The target is an NADPH-dependent FMN reductase-like domain-containing protein from bacteria.

Target sequence: MIAGDDFTAIFAAICHADGLLLGSPVYSADVSAKMKAFLERAAVIVASSPGLLRYKVAAGVTAVRRGGGLSAVDTLNHFFLNKEMIVAGSTYWNMVYGRNIGEVNDDTEGVNNMRNLGRNMAWLLRKLG

Starting minibinder sequence: MRRRPLLVIPAGSDDGLAAGPLEIDDSDPEIDIQVRLDDDGNLRLRVRNPRQVVELFFENGRPVTVIRPASDDDD

Predicted starting complex, target first:
């Protein structure tokens, strides 16, 4: 189990993984500051070791209250694509509207999108192995 | 078939990232992914396959990862 803000341990785990799922809340039209800082640090390492993340299956998901979800997914996708990762697609933008916990709203589209994303990631992991 | 780690990393607001692996094998038809915000605006991710559930969230601003066996109640 990896906990806390240990960049080295988290990045090592990414390198051993066949797939990567990043998630971020959207506070200001983009990924959180912690996620952005992580991506920047990871990018420096991969620049020194080209192909380090190549062919891993990747996807990003975001949760938004109002707007900026698509922009945040784009930030995640930019990292994946620039590191030669294989980005899994789905049936819509990988964002959910993150209303307060306990609201019984039917976000059927978001739920179906997450289910389809999970199916596509599993499929890619099988095929690329 | 071999097991393939999927590393899952949700971000929170101020205290960093949670991270945990979900082990996928070639017989798994899908990965169940659930995403939402908690009351504090931090991301909560639950991912599962038929064998295990990985829940990643934040309590009091600190990342928490729970890995447990899957059960019928997790559907």
């Amino acid at each position: 189990m990896i906990a806390g803000d240990d960049f080295t341990a988290i990045f090592a785990a990414i390198c051993h993984a066949d797939g990567l799922l990043l998630g971020s809340p959207v506070y200001s039209a983009d990924v959180s500051a912690k996620m952005k800082a992580f991506l920047e640090r990871a990018a420096v390492i991969v620049a020194s070791s080209p192909g380090l993340l190549r062919y891993k299956v990747a996807a990003g998901v975001t949760a938004v209250r109002r707007g900026g979800g698509l922009s945040a997914v784009d930030t995640l996708n930019h990292f994946f694509l620039n590191k030669e990762m294989i980005v899994a697609g789905s049936t819509y933008w990988n964002m959910v509207y993150g209303r307060n916990i306990g609201e019984v709203n039917d976000d059927t589209e978001g739920v179906n999108n997450m289910r389809n994303l999970g199916r596509n990631m599993a499929w890619l992991l099988r095929k690329l192995g | 078939m071999r097991r393939r780690p999927l590393l899952v990393i949700p971000a929170g607001s101020d205290d960093g990232l949670a991270a945990g692996p979900l082990e996928i094998d070639d017989s798994d038809p899908e990965i169940d992914i659930q995403v939402r915000l908690d009351d504090d605006g931090n991301l909560r991710l639950r991912v599962r396959n038929p064998r295990q559930v990985v829940e990643l969230f934040f309590e009091n601003g600190r990342p928490v990862t729970v890995i447990r066996p899957a059960s019928d109640d997790d559907d």

Every structure and binding effect described here comes from computation, not measurement.

## Design 1: L7A and I31M

What happens when the starting binder takes L7A in its first strand and I31M in a loop?

Result: The design is predicted to bind far worse than its parent, the best design so far. L7 lies against target A13, I14 and L20; alanine keeps the backbone hydrogen bonds but, of those three, reaches only I14. M31 trades target A122 for M121 and loses a backbone hydrogen bond to G118. Either substitution could be responsible, and neither is kept.

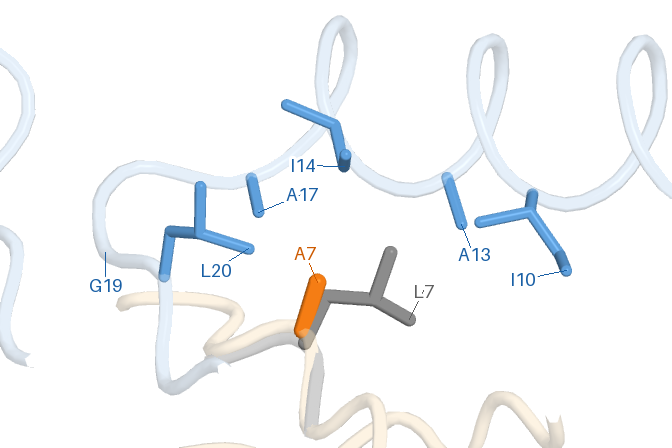
L7A near target A13, I14 and L20, with the old side chain gray, the new one orange and target residues blue. Here and below, any dashes link polar atoms that lie close in one sampled model; the text goes by what most predictions agree on, which may be fewer bonds.

## Design 2: P10F and A19R

How do P10F in strand 1 and A19R in strand 2 affect binding?

Result: Predicted affinity is about the same, so the parent stays. P10 only grazes target G23, whereas phenylalanine covers G23, S24 and P25. R19 gives up target I2, keeps I10 and forms a salt bridge with D6. Lost contacts at binder V35 and L37 may offset these additions.

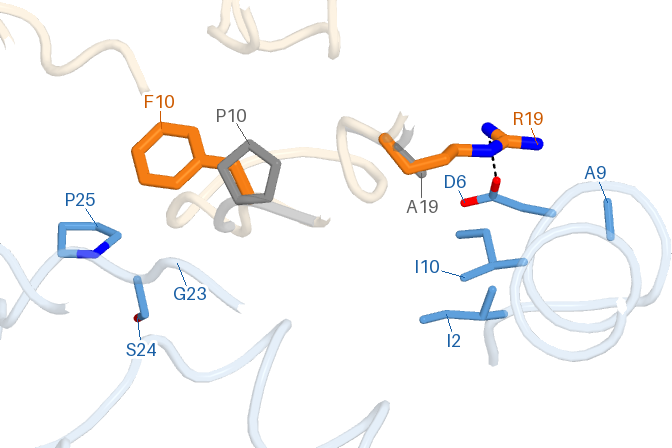
A19R and P10F with target D6, I10, G23, S24 and P25.

## Design 3: I33V and L45F

What follows from I33V in strand 3 together with L45F in strand 4?

Result: The predicted effect is neutral, and both are dropped. The shorter V33 retains target L21 and M114 but no longer reaches L117 or G118. F45 meets target L21 and G23, where leucine had little contact. The larger ring may compensate for the smaller valine.

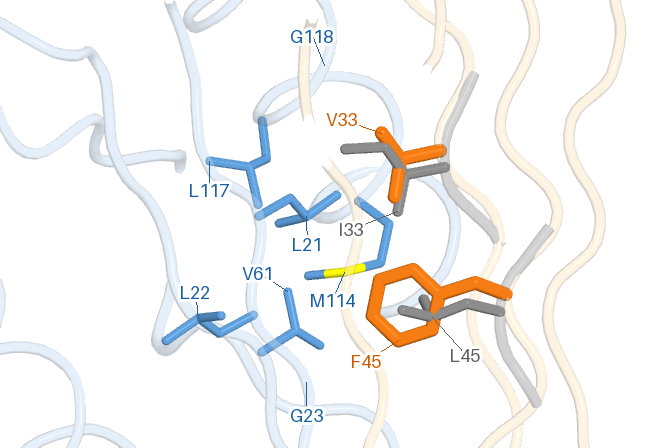
I33V and L45F among target L21, G23, M114, L117 and G118.

## Design 4: D15E and D38N

What do D15E in a loop and D38N in strand 3 do?

Result: The design scores level with the parent in the prediction and is set aside. Either acid at position 15 only brushes target K34. Neutral N38 loses the aspartate's faint contact with target R65, suggesting that this charge contributes little.

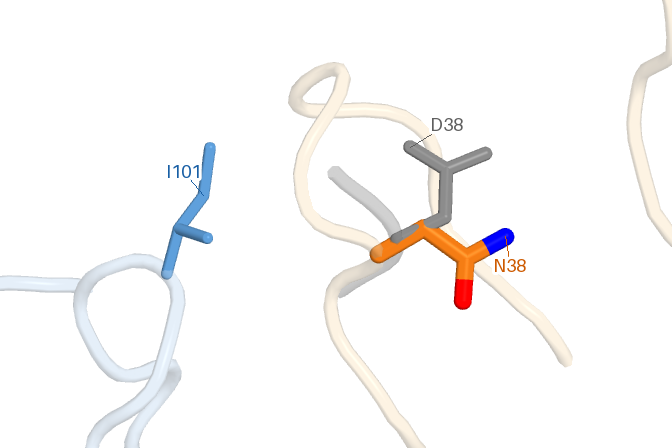
D38N shown with target I101.

## Design 5: I31L and L43Q

How does the binder fare with I31L in a loop and L43Q in strand 4?

Result: Predicted affinity decreases sharply, and the parent stands. L31 keeps the backbone hydrogen bond to target G118 but, like M31 in design 1, exchanges A122 for M121. Q43 loses target A63 and hydrogen-bonds to the backbone of S24 and V61.

Burying an amide costs its interactions with water, which the new bonds may not repay. Isoleucine's branching may also suit position 31 particularly well, though neither explanation is isolated.

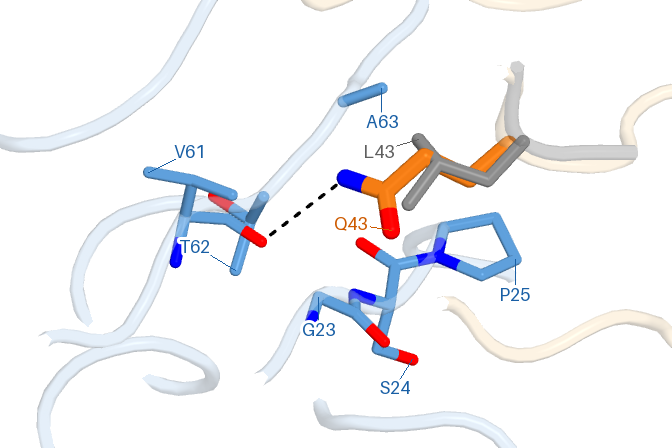
L43Q beside target G23, S24, V61 and A63.

## Design 6: V8L and D38E

What comes of V8L in strand 1 and D38E in strand 3?

Result: Predicted binding is essentially unchanged, so neither is retained. Leucine at position 8 rests against target L21, as valine does. E38 gains a backbone-mediated hydrogen bond with target R65, while binder N42 loses its bond to target Y27.

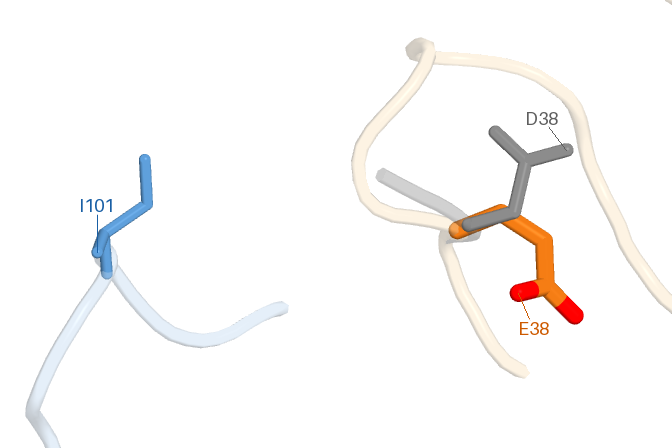
D38E shown with target I101.

## Design 7: V8L and A19P

What if V8L is paired with A19P in strand 2?

Result: The pair is predicted to bind about as well as the parent, which remains in place. L8 again meets target L21. P19 keeps target I10 and loses I2, as arginine did, suggesting that the I2 contact is dispensable.

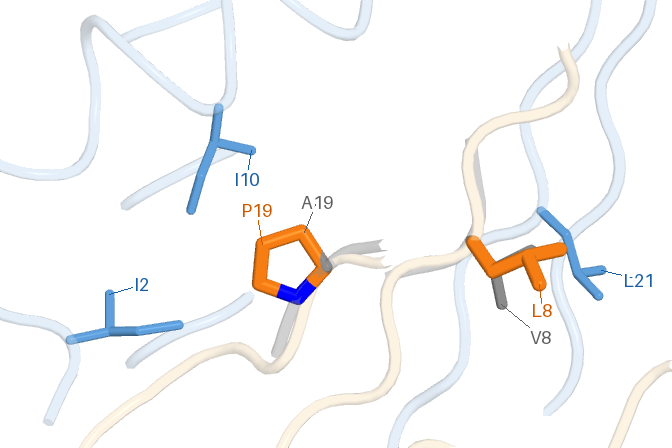
A19P and V8L with target I2, I10 and L21.

## Design 8: A11L and I33L

What is the effect of A11L in strand 1 and I33L in strand 3?

Result: The predicted effect is negative, and both are discarded. A11 forms a backbone hydrogen bond with target G23 and nestles against S24 and M35; leucine keeps only a contact with G23. L33 loses target G118. The pose shifts, and binder R4 lets go of target D18 and L125. Leucine may be too bulky for position 11, although I33L could contribute.

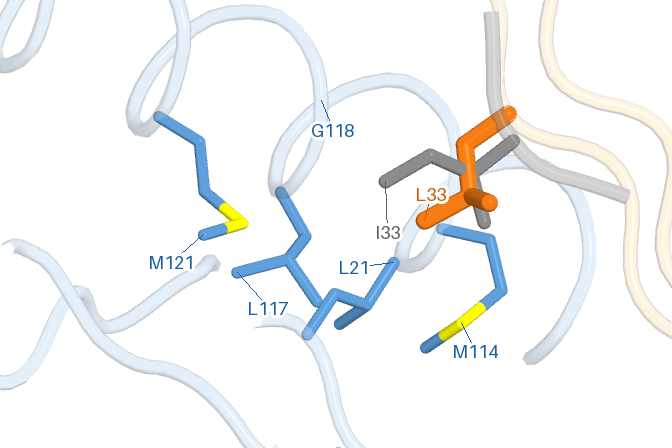
I33L among target L21, M114, L117 and G118.

## Design 9: L7F and P29L

How does L7F in strand 1 combine with P29L in a loop?

Result: Predicted affinity holds steady, and the parent is kept. F7 preserves the backbone hydrogen bonds and the contacts with target A13 and I14, exchanging L20 for I10. This hydrophobic patch appears able to accept a ring. Like proline, L29 only skims target R119, A122 and R126.

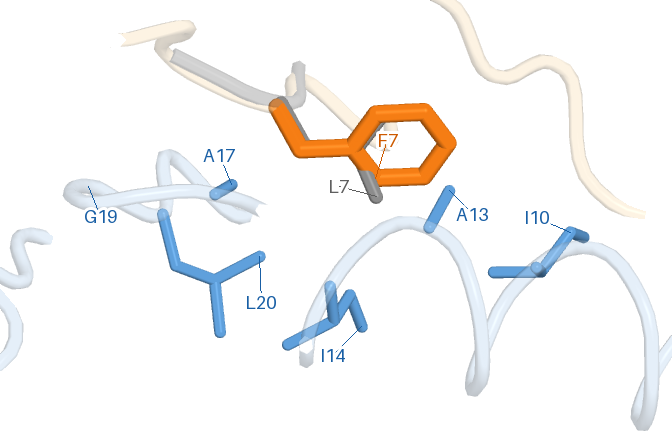
L7F near target I10, A13, I14 and L20.

## Design 10: L7M and A11L

What happens with L7M and A11L, both in strand 1?

Result: The design is predicted to bind worse and is not carried forward. M7 leaves target A13, I14 and L20 for G19, L21 and M121. Backbone bonds to target G19 and L21 now come from binder L6 and V8, suggesting that the strand has slipped out of register. L11 loses the same contacts as in design 8, which casts suspicion on A11L without clearing L7M.

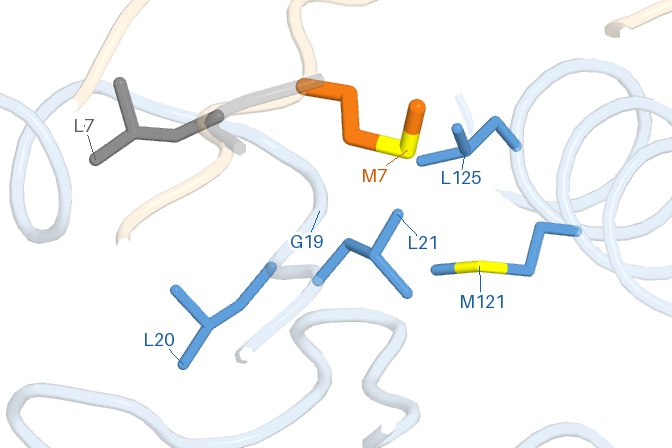
L7M with target G19, L21 and M121, the old binder overlaid on the new pose.

## Design 11: L7N and D39S

What do L7N in strand 1 and D39S in a loop change?

Result: Together they are predicted to diminish binding, so the parent stays. N7 keeps the strand pairing, hydrogen-bonds to the backbone of target A13 and touches A17, but loses I14 and L20. Position 39 remains marginal, drifting from target R65 and N100 toward I101. The likelier cause is a small polar side chain on a hydrophobic patch.

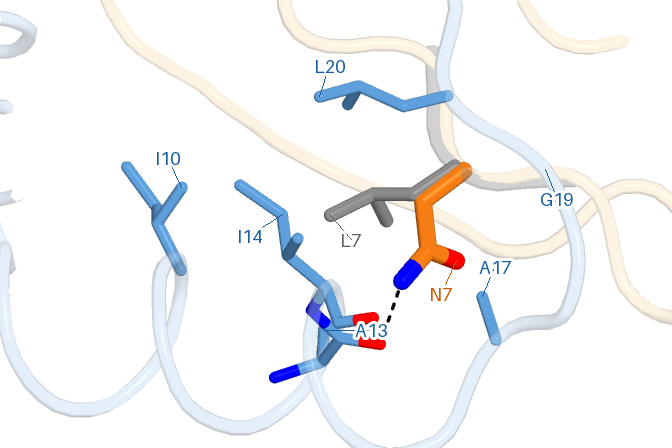
L7N near target A13, I14, A17 and L20.

## Design 12: I24V and P29L

How does the binder respond to I24V in strand 2 and P29L in a loop?

Result: Predicted affinity increases, and this design becomes the parent. V24 contacts target L125 just as isoleucine does, and L29 stays at the fringe of target R119, A122 and R126. The contacts do not explain the gain. P29L also appeared in the neutral design 9, but with a different partner, so credit cannot be assigned.

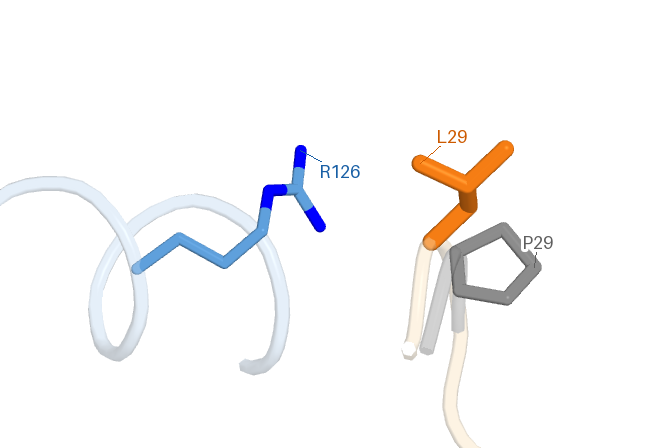
P29L shown with target R126.

## Design 13: D14T and L37M

What do D14T in a loop and L37M in strand 3 do to the new parent?

Result: There is no appreciable predicted effect, and neither is adopted. Position 14 has only a glancing contact with target K34 before and after. M37 keeps target P25 and A63 while losing R65 and G98, so the retained nonpolar contacts may be enough.

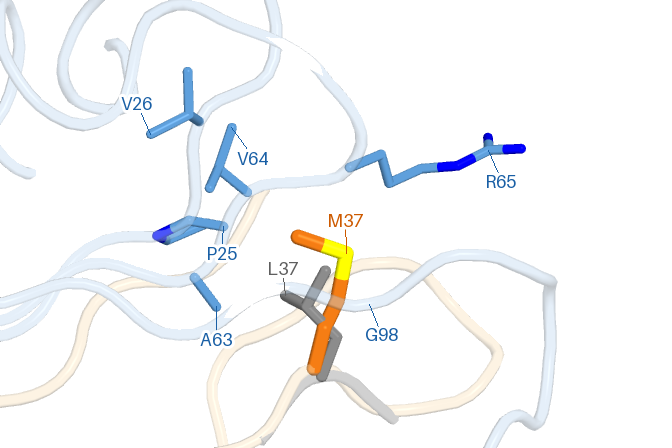
L37M among target P25, A63, R65 and G98.

## Design 14: A19V and E30R

What follows from A19V in strand 2 and E30R in a loop?

Result: The prediction scores this design about even with the parent, which stays. V19 reaches target I2 as well as I10. R30 still lies against target R119, but loses the glutamate's salt bridge and puts a positive charge near R115. Exposure to water may soften the repulsion, or valine may offset it.

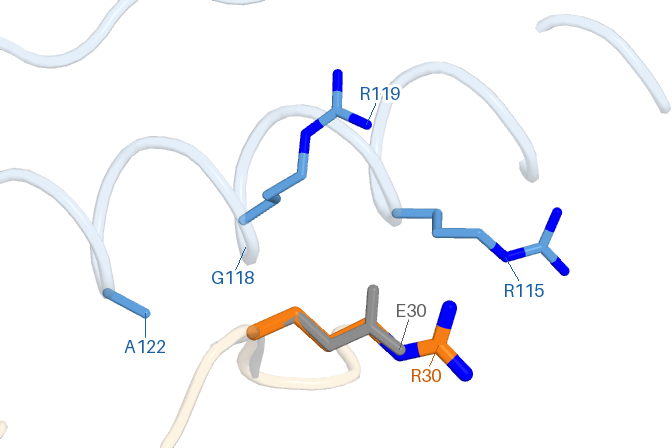
E30R beside target R115 and R119.

## Design 15: P5K and P10A

What happens when strand 1 takes P5K and P10A?

Result: The pair is predicted to boost binding, and the design becomes the parent. K5 keeps the contact with target A17 and the backbone pairing with D18 and G19, adding a backbone-mediated hydrogen bond with D18. A10, like proline, scarcely reaches target G23. Binder R4 gains a bond to the backbone of target R126.

Proline has no backbone NH and restricts strand geometry, so replacing it may ease pairing. The individual contributions are unresolved.

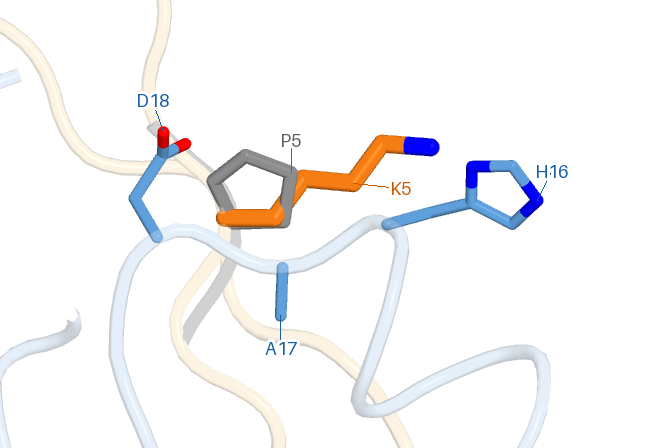
P5K beside target A17 and D18.

## Design 16: D15A and Q34E

How do D15A in a loop and Q34E in strand 3 compare with this parent?

Result: Predicted affinity hardly moves, and both are left out. Position 15 remains at the edge of target K34, and position 34 has no lasting target contact with either residue. Charge seems to matter little at these peripheral sites.

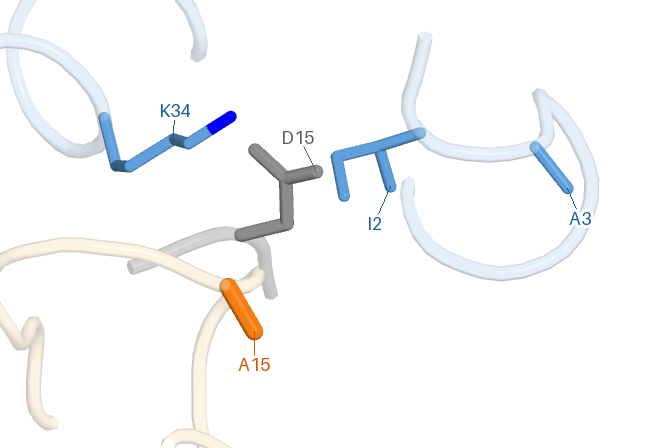
D15A with target I2, A3 and K34.

## Design 17: D15A and R36Q

What if D15A is combined with R36Q in strand 3?

Result: The design is predicted to bind much like the parent, which is retained. A15 again only grazes target K34. R36 lightly touches target A63 and I101, and glutamine keeps just the slight I101 contact, so there appears to be little to lose.

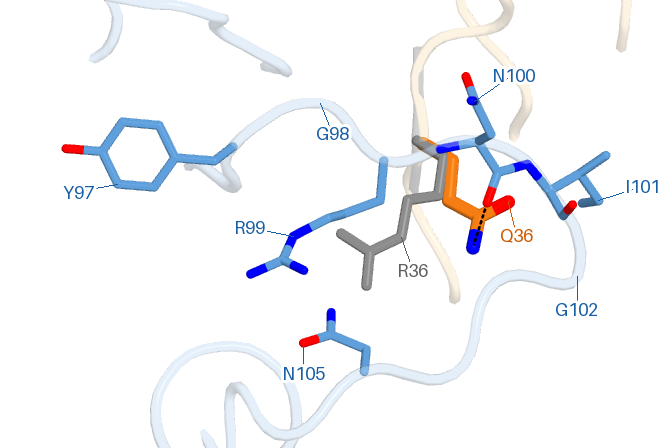
R36Q near target N100, I101 and G102.

## What the target wants

The best design overall is design 15, which carries P5K, P10A, I24V and P29L and is predicted to bind better than the starting binder.

Final sequence: MRRRKLLVIAAGSDDGLAAGPLEVDDSDLEIDIQVRLDDDGNLRLRVRNPRQVVELFFENGRPVTVIRPASDDDD

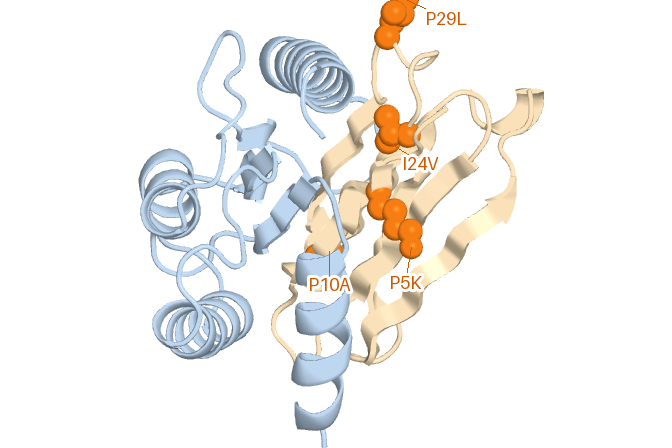
The final complex, with the target pale blue, the binder pale orange and side chains that differ from the start as orange spheres.

The predictions favor a binder strand that pairs in register with target D18 to G23, through binder positions 5, 7, 9 and 11. Position 7 suits leucine or phenylalanine against target A13 and I14, while binder I9 covers target I10, I14, L20 and L22. Position 11 appears to need a small residue. The proline-free version of this strand is favored.

Hydrophobic side chains carry much of the remaining modelled interface. Binder I31 and I33 meet the target helix around G118, and binder V35, L37 and L43 cover target V61, A63 and P25. Isoleucine is the safest choice at 31, while 33 accepts valine alongside F45 and 37 accepts methionine. Binder V24 and L29 are favored as a pair, for reasons the contacts do not reveal.

The predictions argue against alanine or asparagine at 7, leucine at 11 (with either M7 or L33), methionine or leucine at 31, and glutamine at 43, although each was tried only with another substitution. Charge changes at peripheral positions such as 14, 15, 34, 36 and 38 bring little predicted benefit.